Nanobody variants against Rhizobium ClpS

A methionine flanked by a glycine marks a largely hydrophobic patch on a helix of the target, the ATP-dependent Clp protease adapter protein ClpS from Rhizobium. The binder, a nanobody, lies across this helix and a second one. All structures and effects on binding described here are computed, and none has been measured.

Target sequence: MSDNDIALKPKAKVKLKLDKPKLYKVILVNDDYTPRELVIMILKAVFHMSEETGYRVMMTAHKLGSCVVVVCVRDIAETKAKEGIDLAKGMGFPLMFTTEPEE

Starting nanobody: DVQLVESGGGLVQAGGSLRLSCAASGFRDSNYVDYWGRQAPGKGREWVSGILNDEGFTAYASSVKGRFTISRDNAKNTLYLQMNNLKPEDTALYYCARILWDDLIYAYWGQGTQVTVSS

Computed backbone of the complex, before any changes:
Amino acid sequence: MSDNDIALKPKAKVKLKLDKPKLYKVILVNDDYTPRELVIMILKAVFHMSEETGYRVMMTAHKLGSCVVVVCVRDIAETKAKEGIDLAKGMGFPLMFTTEPEE
Amino acid sequence: DVQLVESGGGLVQAGGSLRLSCAASGFRDSNYVDYWGRQAPGKGREWVSGILNDEGFTAYASSVKGRFTISRDNAKNTLYLQMNNLKPEDTALYYCARILWDDLIYAYWGQGTQVTVSS
Repeated sequence: MSDNDIALKPKAKVKLKLDKPKLYKVILVNDDYTPRELVIMILKAVFHMSEETGYRVMMTAHKLGSCVVVVCVRDIAETKAKEGIDLAKGMGFPLMFTTEPEE
Repeated sequence: DVQLVESGGGLVQAGGSLRLSCAASGFRDSNYVDYWGRQAPGKGREWVSGILNDEGFTAYASSVKGRFTISRDNAKNTLYLQMNNLKPEDTALYYCARILWDDLIYAYWGQGTQVTVSS
């Protein structure tokens, strides 16, 4: 029982197997104060969602308490979450986006 | 330098219509969102309607949806609010705002235009 790889034609397995980039979820958190259509507007402006996708994400957060918006590298996830929070704040609402590692 | 000026307010009977305008000047090109808010006597500020820059996506508070229409003329840099089927509850100082987000988020507000809806 040899589990050794075929040494004569190795794929670039070291380059492909070692490093998956660590990814983070951006999560929309439901709140009862932010108008539904304003939530969709923010999802379109910051996350470039279609109206249909923004509606589904907003309704999922409403029904389940939260919804994953996007999965990306940490710096982008944190930047996009902050943009969403700050745009809502500029319109007077406490809408929250959080980030957490993807498992 | 930068300025937002509202106009078109006035006294109107219930069921009537008004069109508000908001002329913007002095702004540089950047990402922005425009919106109308209002403040009734004795109440806090209420967000009414917003519009994304050139995409034309519009959003409304539930209290005005179906009665109010926001629009924007980019050539004139002017924001509009068409208000139909007005109710006494719509009586307020209406103001427009622009939010820019390049490096920081900054909001600009006009002085407002009064809308009074009589029974």

Numbering is sequential along each chain, not by an antibody scheme. Residues belong to the nanobody unless assigned to the target. Each mutant is made from, and compared with, the incumbent, meaning the best design so far.

The mutant p.Gly50Trp + p.Leu52Tyr is predicted to bind far more weakly than the starting design. In CDR2, Gly50 grazes target Met41, while Leu52 rests on target Met41 and Lys44. The mutant has no reliable modelled placement, possibly because there is too little room here for the added rings.

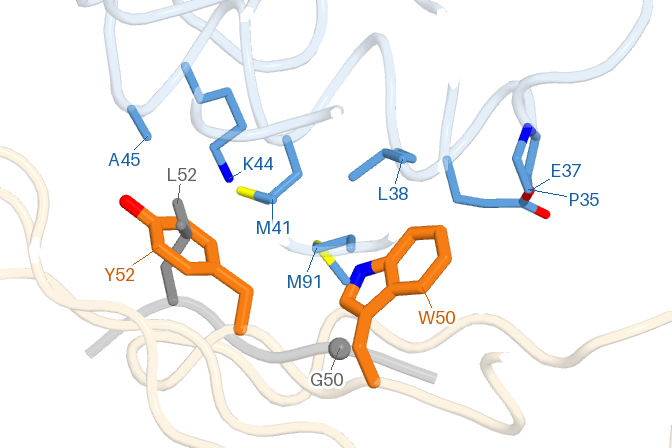
The p.Gly50Trp + p.Leu52Tyr mutations near target Met41 and Lys44, with old side chains gray, new ones orange and target residues blue. The close-ups each come from a single predicted structure, whose polar contacts are dashed; the text goes by what most predictions agree on, which may be fewer bonds.

The combination p.Asn31Arg + p.Tyr35Val + p.Leu52Ile + p.Trp101Val outperforms the start in silico and becomes the incumbent. Where Asn31 in CDR1 has no lasting contact, the longer arginine hydrogen-bonds to the backbone of target Lys44 and Ala45 and lies against target His48. Ile52 gains target Ala45, Val101 loses it, and Val35 stays on target Met91. Ile105 also extends onto target Glu83 and Leu87. The hydrogen bonds plausibly contribute, although no mutation is tested alone.

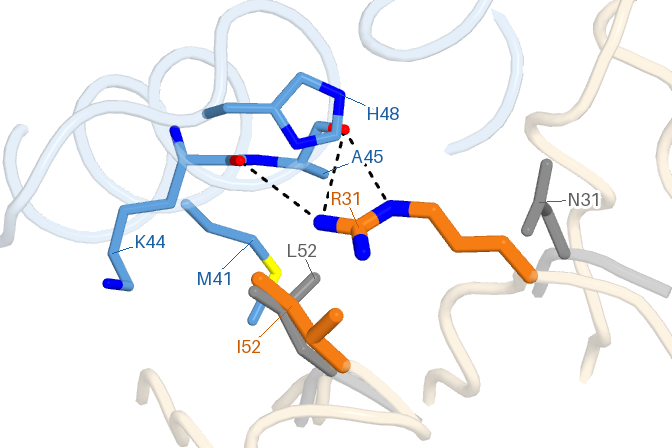
The p.Leu52Ile and p.Asn31Arg mutations with target Met41, Lys44, Ala45 and His48.

Next, p.Arg31Thr + p.Glu55Ala + p.Phe57Pro + p.Ile99Thr is strongly disfavored by the calculation, which finds no dependable complex. It removes the arginine, the Glu55 salt bridge to target Lys44, the ring covering target Ile40 and Met41, and the isoleucine on target Leu87 and Gly90. Any of these losses could matter.

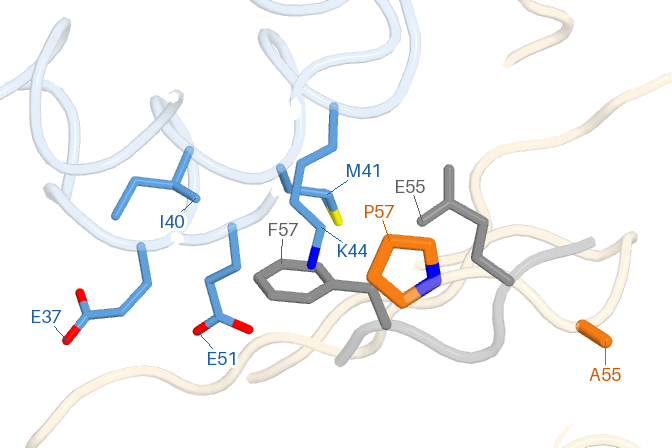
The p.Phe57Pro and p.Glu55Ala mutations with target Ile40, Met41, Lys44 and Glu51.

Introducing p.Arg31Lys + p.Asp103Asn + p.Ile105Met is expected to hurt. Lys31 still touches target Ala45 but lacks the backbone hydrogen bonds, suggesting that charge alone cannot replace arginine's guanidinium group. Met105 keeps target Asp86 while losing target Glu83 and Leu87, and position 103 is peripheral in either form.

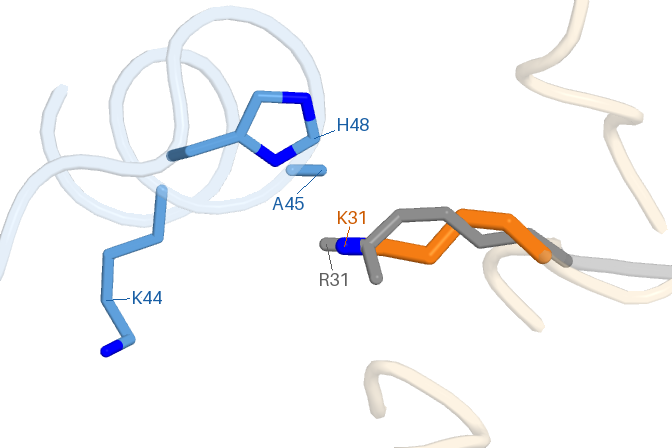
The p.Arg31Lys mutation with target Lys44, Ala45 and His48.

With p.Val35Tyr + p.Ile99Arg, the nanobody is predicted to bind much more weakly. Tyr35 adds a hydrogen bond to the backbone of target Gly90, and Arg99 forms a salt bridge with target Asp86. However, Ile105 loses its packing and Asp102 approaches the like-charged target Glu83. A rearranged CDR3 may cost more than the new polar bonds return.

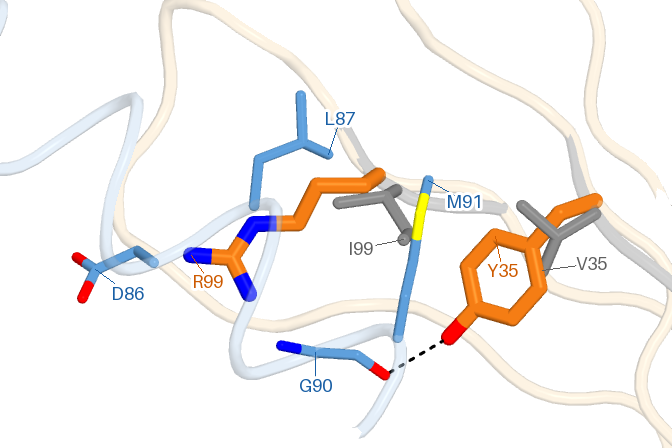
The p.Ile99Arg and p.Val35Tyr mutations with target Asp86, Leu87, Gly90 and Met91.

The pair p.Phe57His + p.Ile105Lys underperforms badly in silico and cannot be placed with confidence. In the incumbent, Phe57 covers target Ile40 and Met41, and Ile105 reaches target Leu87. More polar replacements probably weaken hydrophobic packing on both helices at once.

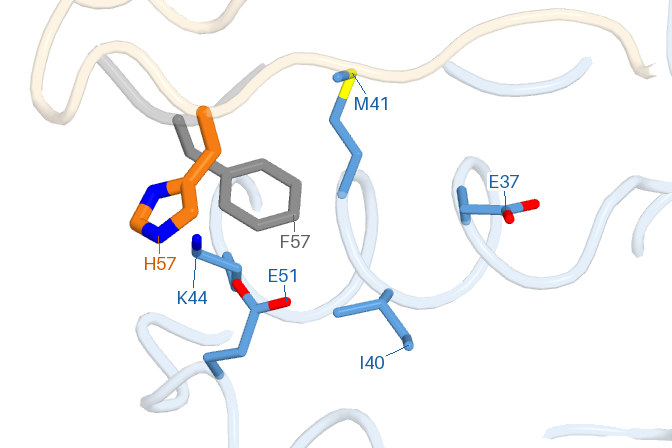
The p.Phe57His mutation with target Ile40, Met41, Lys44 and Glu51.

The mutant p.Arg31Lys + p.Val33Leu + p.Gly50Phe + p.Asp102Glu is heavily disfavored by the calculation, and its binding geometry is uncertain. Besides giving up the arginine, it enlarges Val33, which sits on target Leu87, and Gly50, beside target Met41. Crowding is a possible cause.

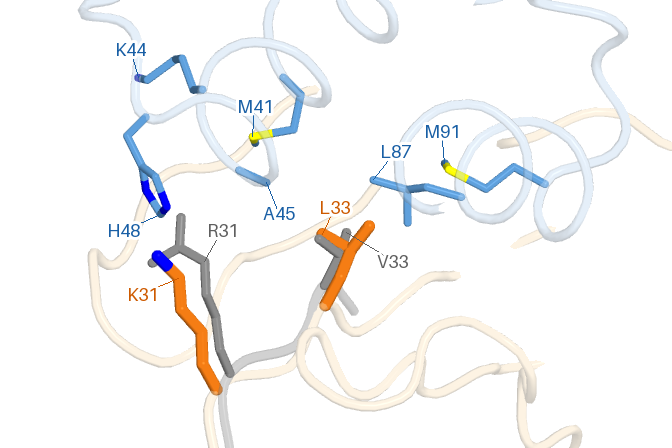
The p.Arg31Lys and p.Val33Leu mutations with target Lys44, Ala45, Leu87 and Met91.

Combining p.Val33Trp + p.Ile52Asn + p.Thr58Trp + p.Asp103Ile is expected to hurt greatly, and no credible complex emerges. Tryptophan may not fit where Val33 meets target Leu87, and polar asparagine seems a poor substitute for Ile52 against target Met41 and Ala45. Thr58 and Asp103 only skim the target beforehand.

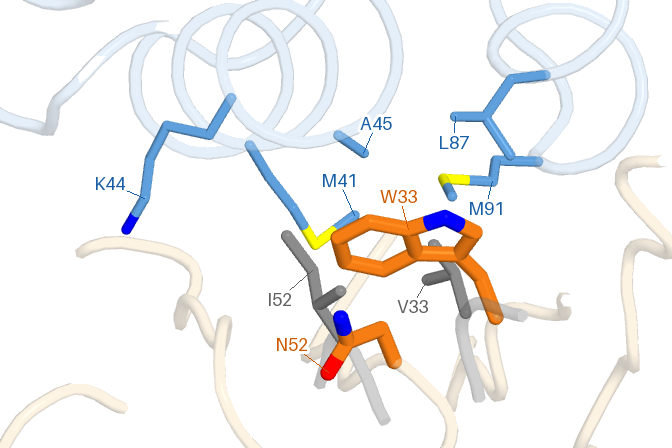
The p.Val33Trp and p.Ile52Asn mutations with target Met41, Ala45, Leu87 and Met91.

For p.Arg31Lys + p.Ile51Leu + p.Phe57Thr + p.Ala59Ser, predicted binding is far weaker, with no settled orientation. Threonine is probably too small to replace the Phe57 ring, which spans target Ile40, Met41, Lys44 and Glu51. Losing Arg31, or adding a hydroxyl where Ala59 meets target Glu37, may compound this.

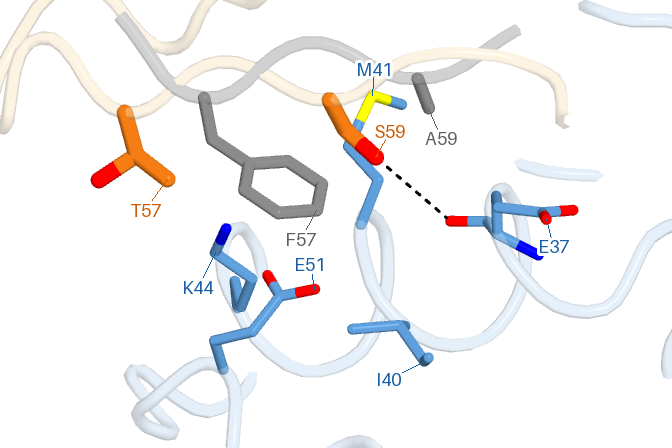
The p.Phe57Thr and p.Ala59Ser mutations with target Glu37, Ile40, Met41 and Lys44.

The mutant p.Val35Tyr + p.Val101Trp + p.Ile105Asp is favored by the calculation and becomes the incumbent. Tyr35 again bonds to the backbone of target Gly90, now with Ile99 retained, which hints that Arg99 is the liability in the earlier pairing. Trp101 spreads from target Leu87 onto target Ala45 and Val46. Asp105 gives up the isoleucine's packing and sits near the like-charged target Asp86, but Leu104 takes over on target Glu83 and Asp86. These gains apparently outweigh both the repulsion and the loss of contacts from Arg31 and Ile52 to target Lys44.

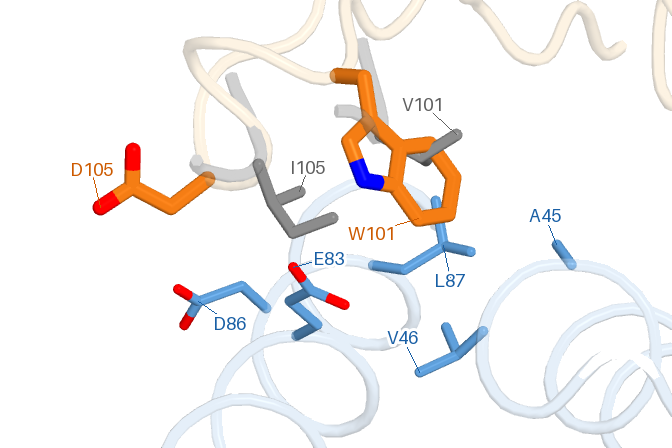
The p.Val101Trp and p.Ile105Asp mutations with target Ala45, Val46, Asp86 and Leu87.

With p.Ile52Val + p.Trp101Phe, the nanobody is predicted to bind more tightly, and both mutations are carried forward. Each side chain shrinks: Val52 keeps only target Met41, and Phe101 only target Leu87, which Leu104 now also reaches. Smaller residues may let the loops seat better, but the contacts do not clearly explain the gain.

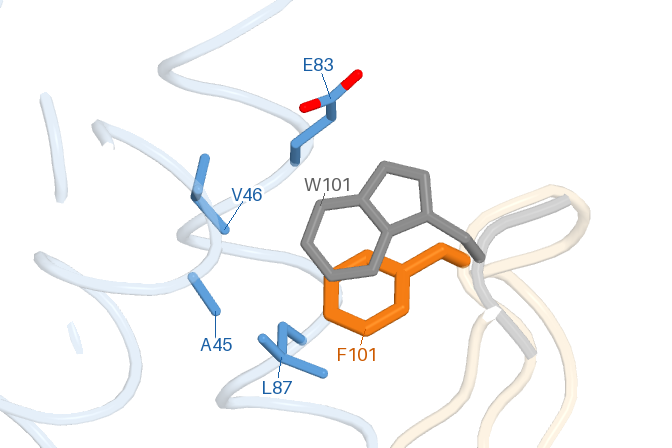
The p.Trp101Phe mutation with target Ala45, Val46, Glu83 and Leu87.

The combination p.Ala59His + p.Phe101Ser + p.Asp105Tyr underperforms the new incumbent by a wide margin in silico, leaving no trustworthy pose. Histidine may crowd the spot where Ala59 fits against target Glu37 and Met41, while serine removes the ring lying on target Leu87.

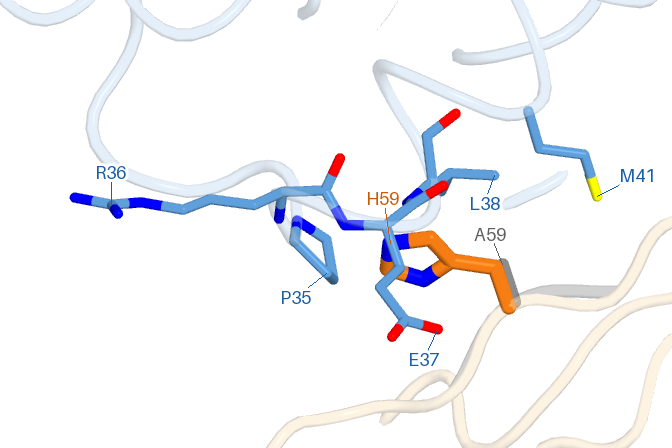
The p.Ala59His mutation, laid onto the earlier design's pose, with target Glu37, Leu38 and Met41.

Introducing p.Arg31Asn + p.Val52Leu + p.Ile99Thr + p.Leu104Gly is expected to hurt severely. Asn31 loses the hydrogen bond to target Ala45, Thr99 no longer reaches target Gly90 or Met91, and Gly104 leaves target Glu83, Asp86 and Leu87. New CDR2 contacts, including a salt bridge from Glu55 to target Lys44, apparently cannot compensate.

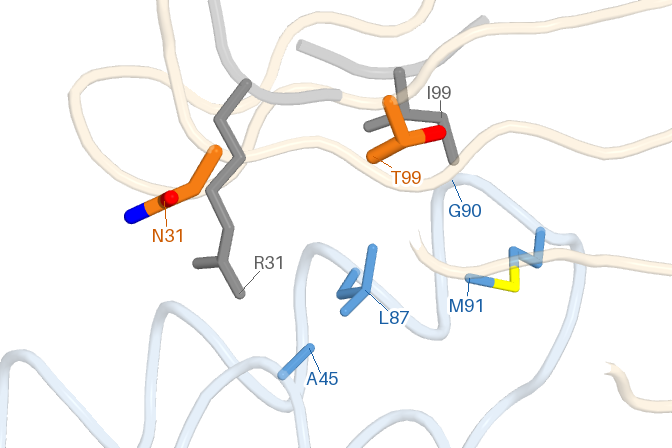
The p.Ile99Thr and p.Arg31Asn mutations with target Ala45, Leu87, Gly90 and Met91.

Next, p.Arg31Trp + p.Phe57Gln + p.Asp105Lys is sharply disfavored by the calculation and yields no convincing placement. Lysine could in principle complement target Asp86, but any benefit seems overwhelmed when the hydrogen-bonding Arg31 and the ring on target Lys44 and Ala45 are also replaced.

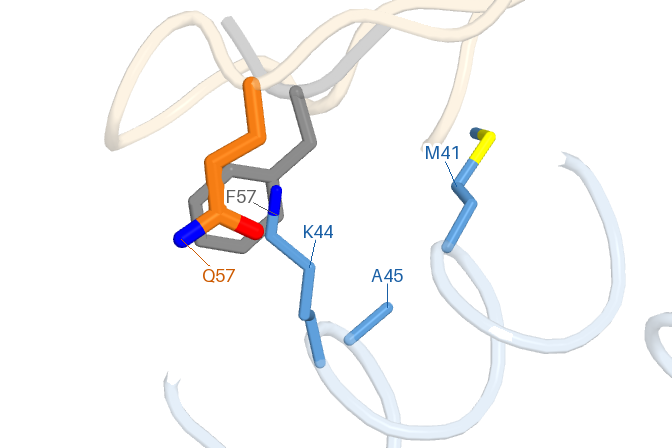
The p.Phe57Gln mutation with target Met41, Lys44 and Ala45.

The pair p.Arg31Lys + p.Ala59Asp is predicted to bind much more weakly, and its contacts cannot be assigned. Aspartate would put a negative charge beside target Glu37, so repulsion is a reasonable inference, alongside loss of the arginine's bond to target Ala45.

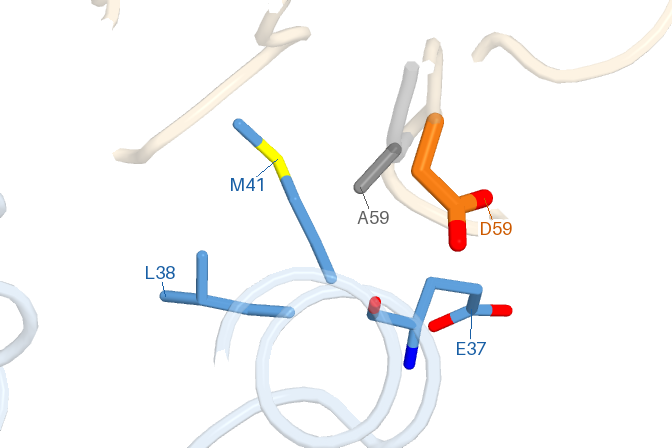
The p.Ala59Asp mutation with target Glu37, Leu38 and Met41.

The mutant p.Arg31Asn + p.Phe57Tyr + p.Leu104Gly greatly underperforms in silico. Tyr57 lies broadly across target Ile40, Met41, Lys44 and Glu51, but Asn31 disengages, Gly104 only brushes target Asp86, and Ile99 loses target Met91. Those losses seem likelier causes than the tyrosine.

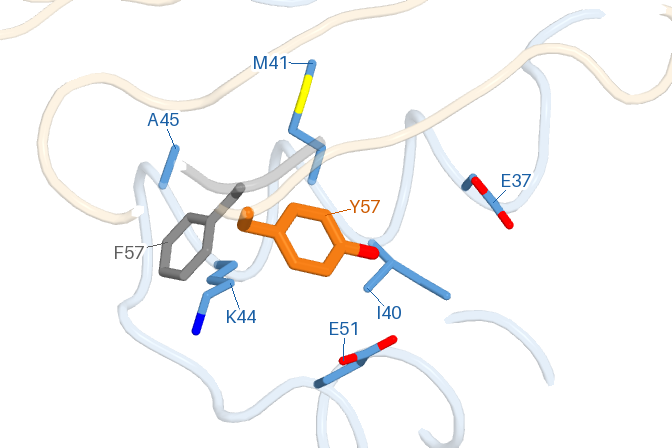
The p.Phe57Tyr mutation with target Ile40, Met41, Lys44 and Glu51.

Combining p.Tyr35Met + p.Ala59Arg is expected to hurt greatly. Arg59 forms salt bridges with target Glu37 and Glu51 but approaches the positive target Lys44. Meanwhile, Tyr60 loses its backbone hydrogen bond to target Glu37, Val52 leaves target Met41, and Met35 lacks the hydroxyl that bonds to target Gly90. The salt bridges appear a poor trade for the original fit.

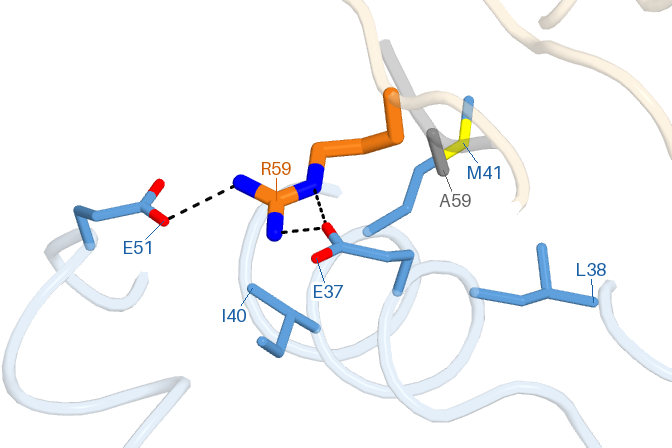
The p.Ala59Arg mutation with target Glu37, Ile40, Met41 and Glu51.

The combination p.Tyr35Met + p.Gly50Phe + p.Val52Phe is strongly disfavored by the calculation, with no well-defined complex. It removes the Tyr35 hydroxyl and places rings where small residues face target Met41, again suggesting crowding.

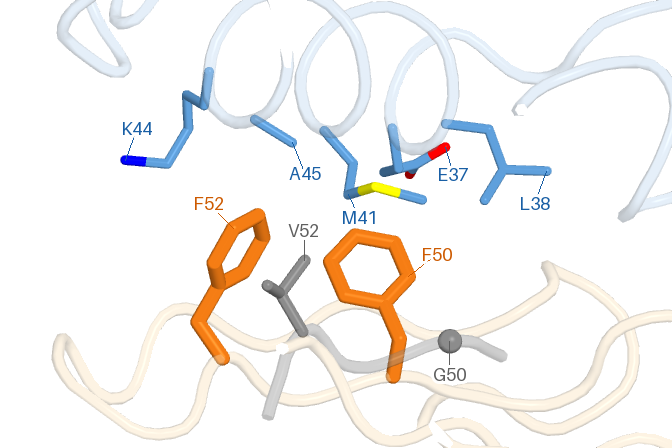
The p.Val52Phe and p.Gly50Phe mutations with target Leu38, Met41, Lys44 and Ala45.

The best design overall is the p.Ile52Val + p.Trp101Phe mutant, which differs from the start by p.Asn31Arg + p.Leu52Val + p.Trp101Phe + p.Ile105Asp. It is predicted to bind far more tightly than the start, and its interface is modelled with confidence.

Final nanobody: DVQLVESGGGLVQAGGSLRLSCAASGFRDSRYVDYWGRQAPGKGREWVSGIVNDEGFTAYASSVKGRFTISRDNAKNTLYLQMNNLKPEDTALYYCARILFDDLDYAYWGQGTQVTVSS

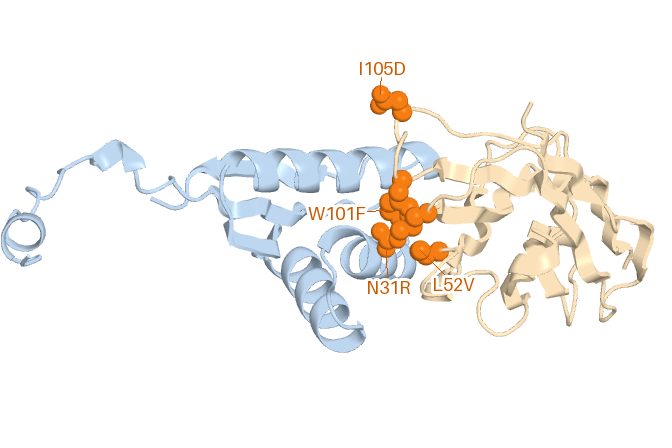
The whole final complex, with the target pale blue, the nanobody pale orange and side chains that differ from the start as orange spheres.

Because mutations always come in groups, preferences at single positions are inferences. The predictions favor hydrophobic cover of target Leu87 and its surroundings by Val33, Ile99, Phe101 and Leu104, with Tyr35 resting on target Met91. They also favor hydrogen bonds to the target backbone, from Arg31 to target Ala45 and from Tyr35 to target Gly90. Around target Met41, they prefer compact Gly50, Val52 and Ala59 beside an aromatic Phe57. The framework contributes through residues never varied here: Trp47 on target Pro35, Leu38, Met91 and Phe93, and Tyr60 and Lys65 at target Glu37.

The predictions disfavor mutants that replace Arg31, put rings at position 50, add bulk or charge at 59, or strip the hydrophobic side chains from 57, 99, 101 or 104. A close nonpolar fit with backbone hydrogen bonds is expected to serve this target better than salt bridges gained at its expense.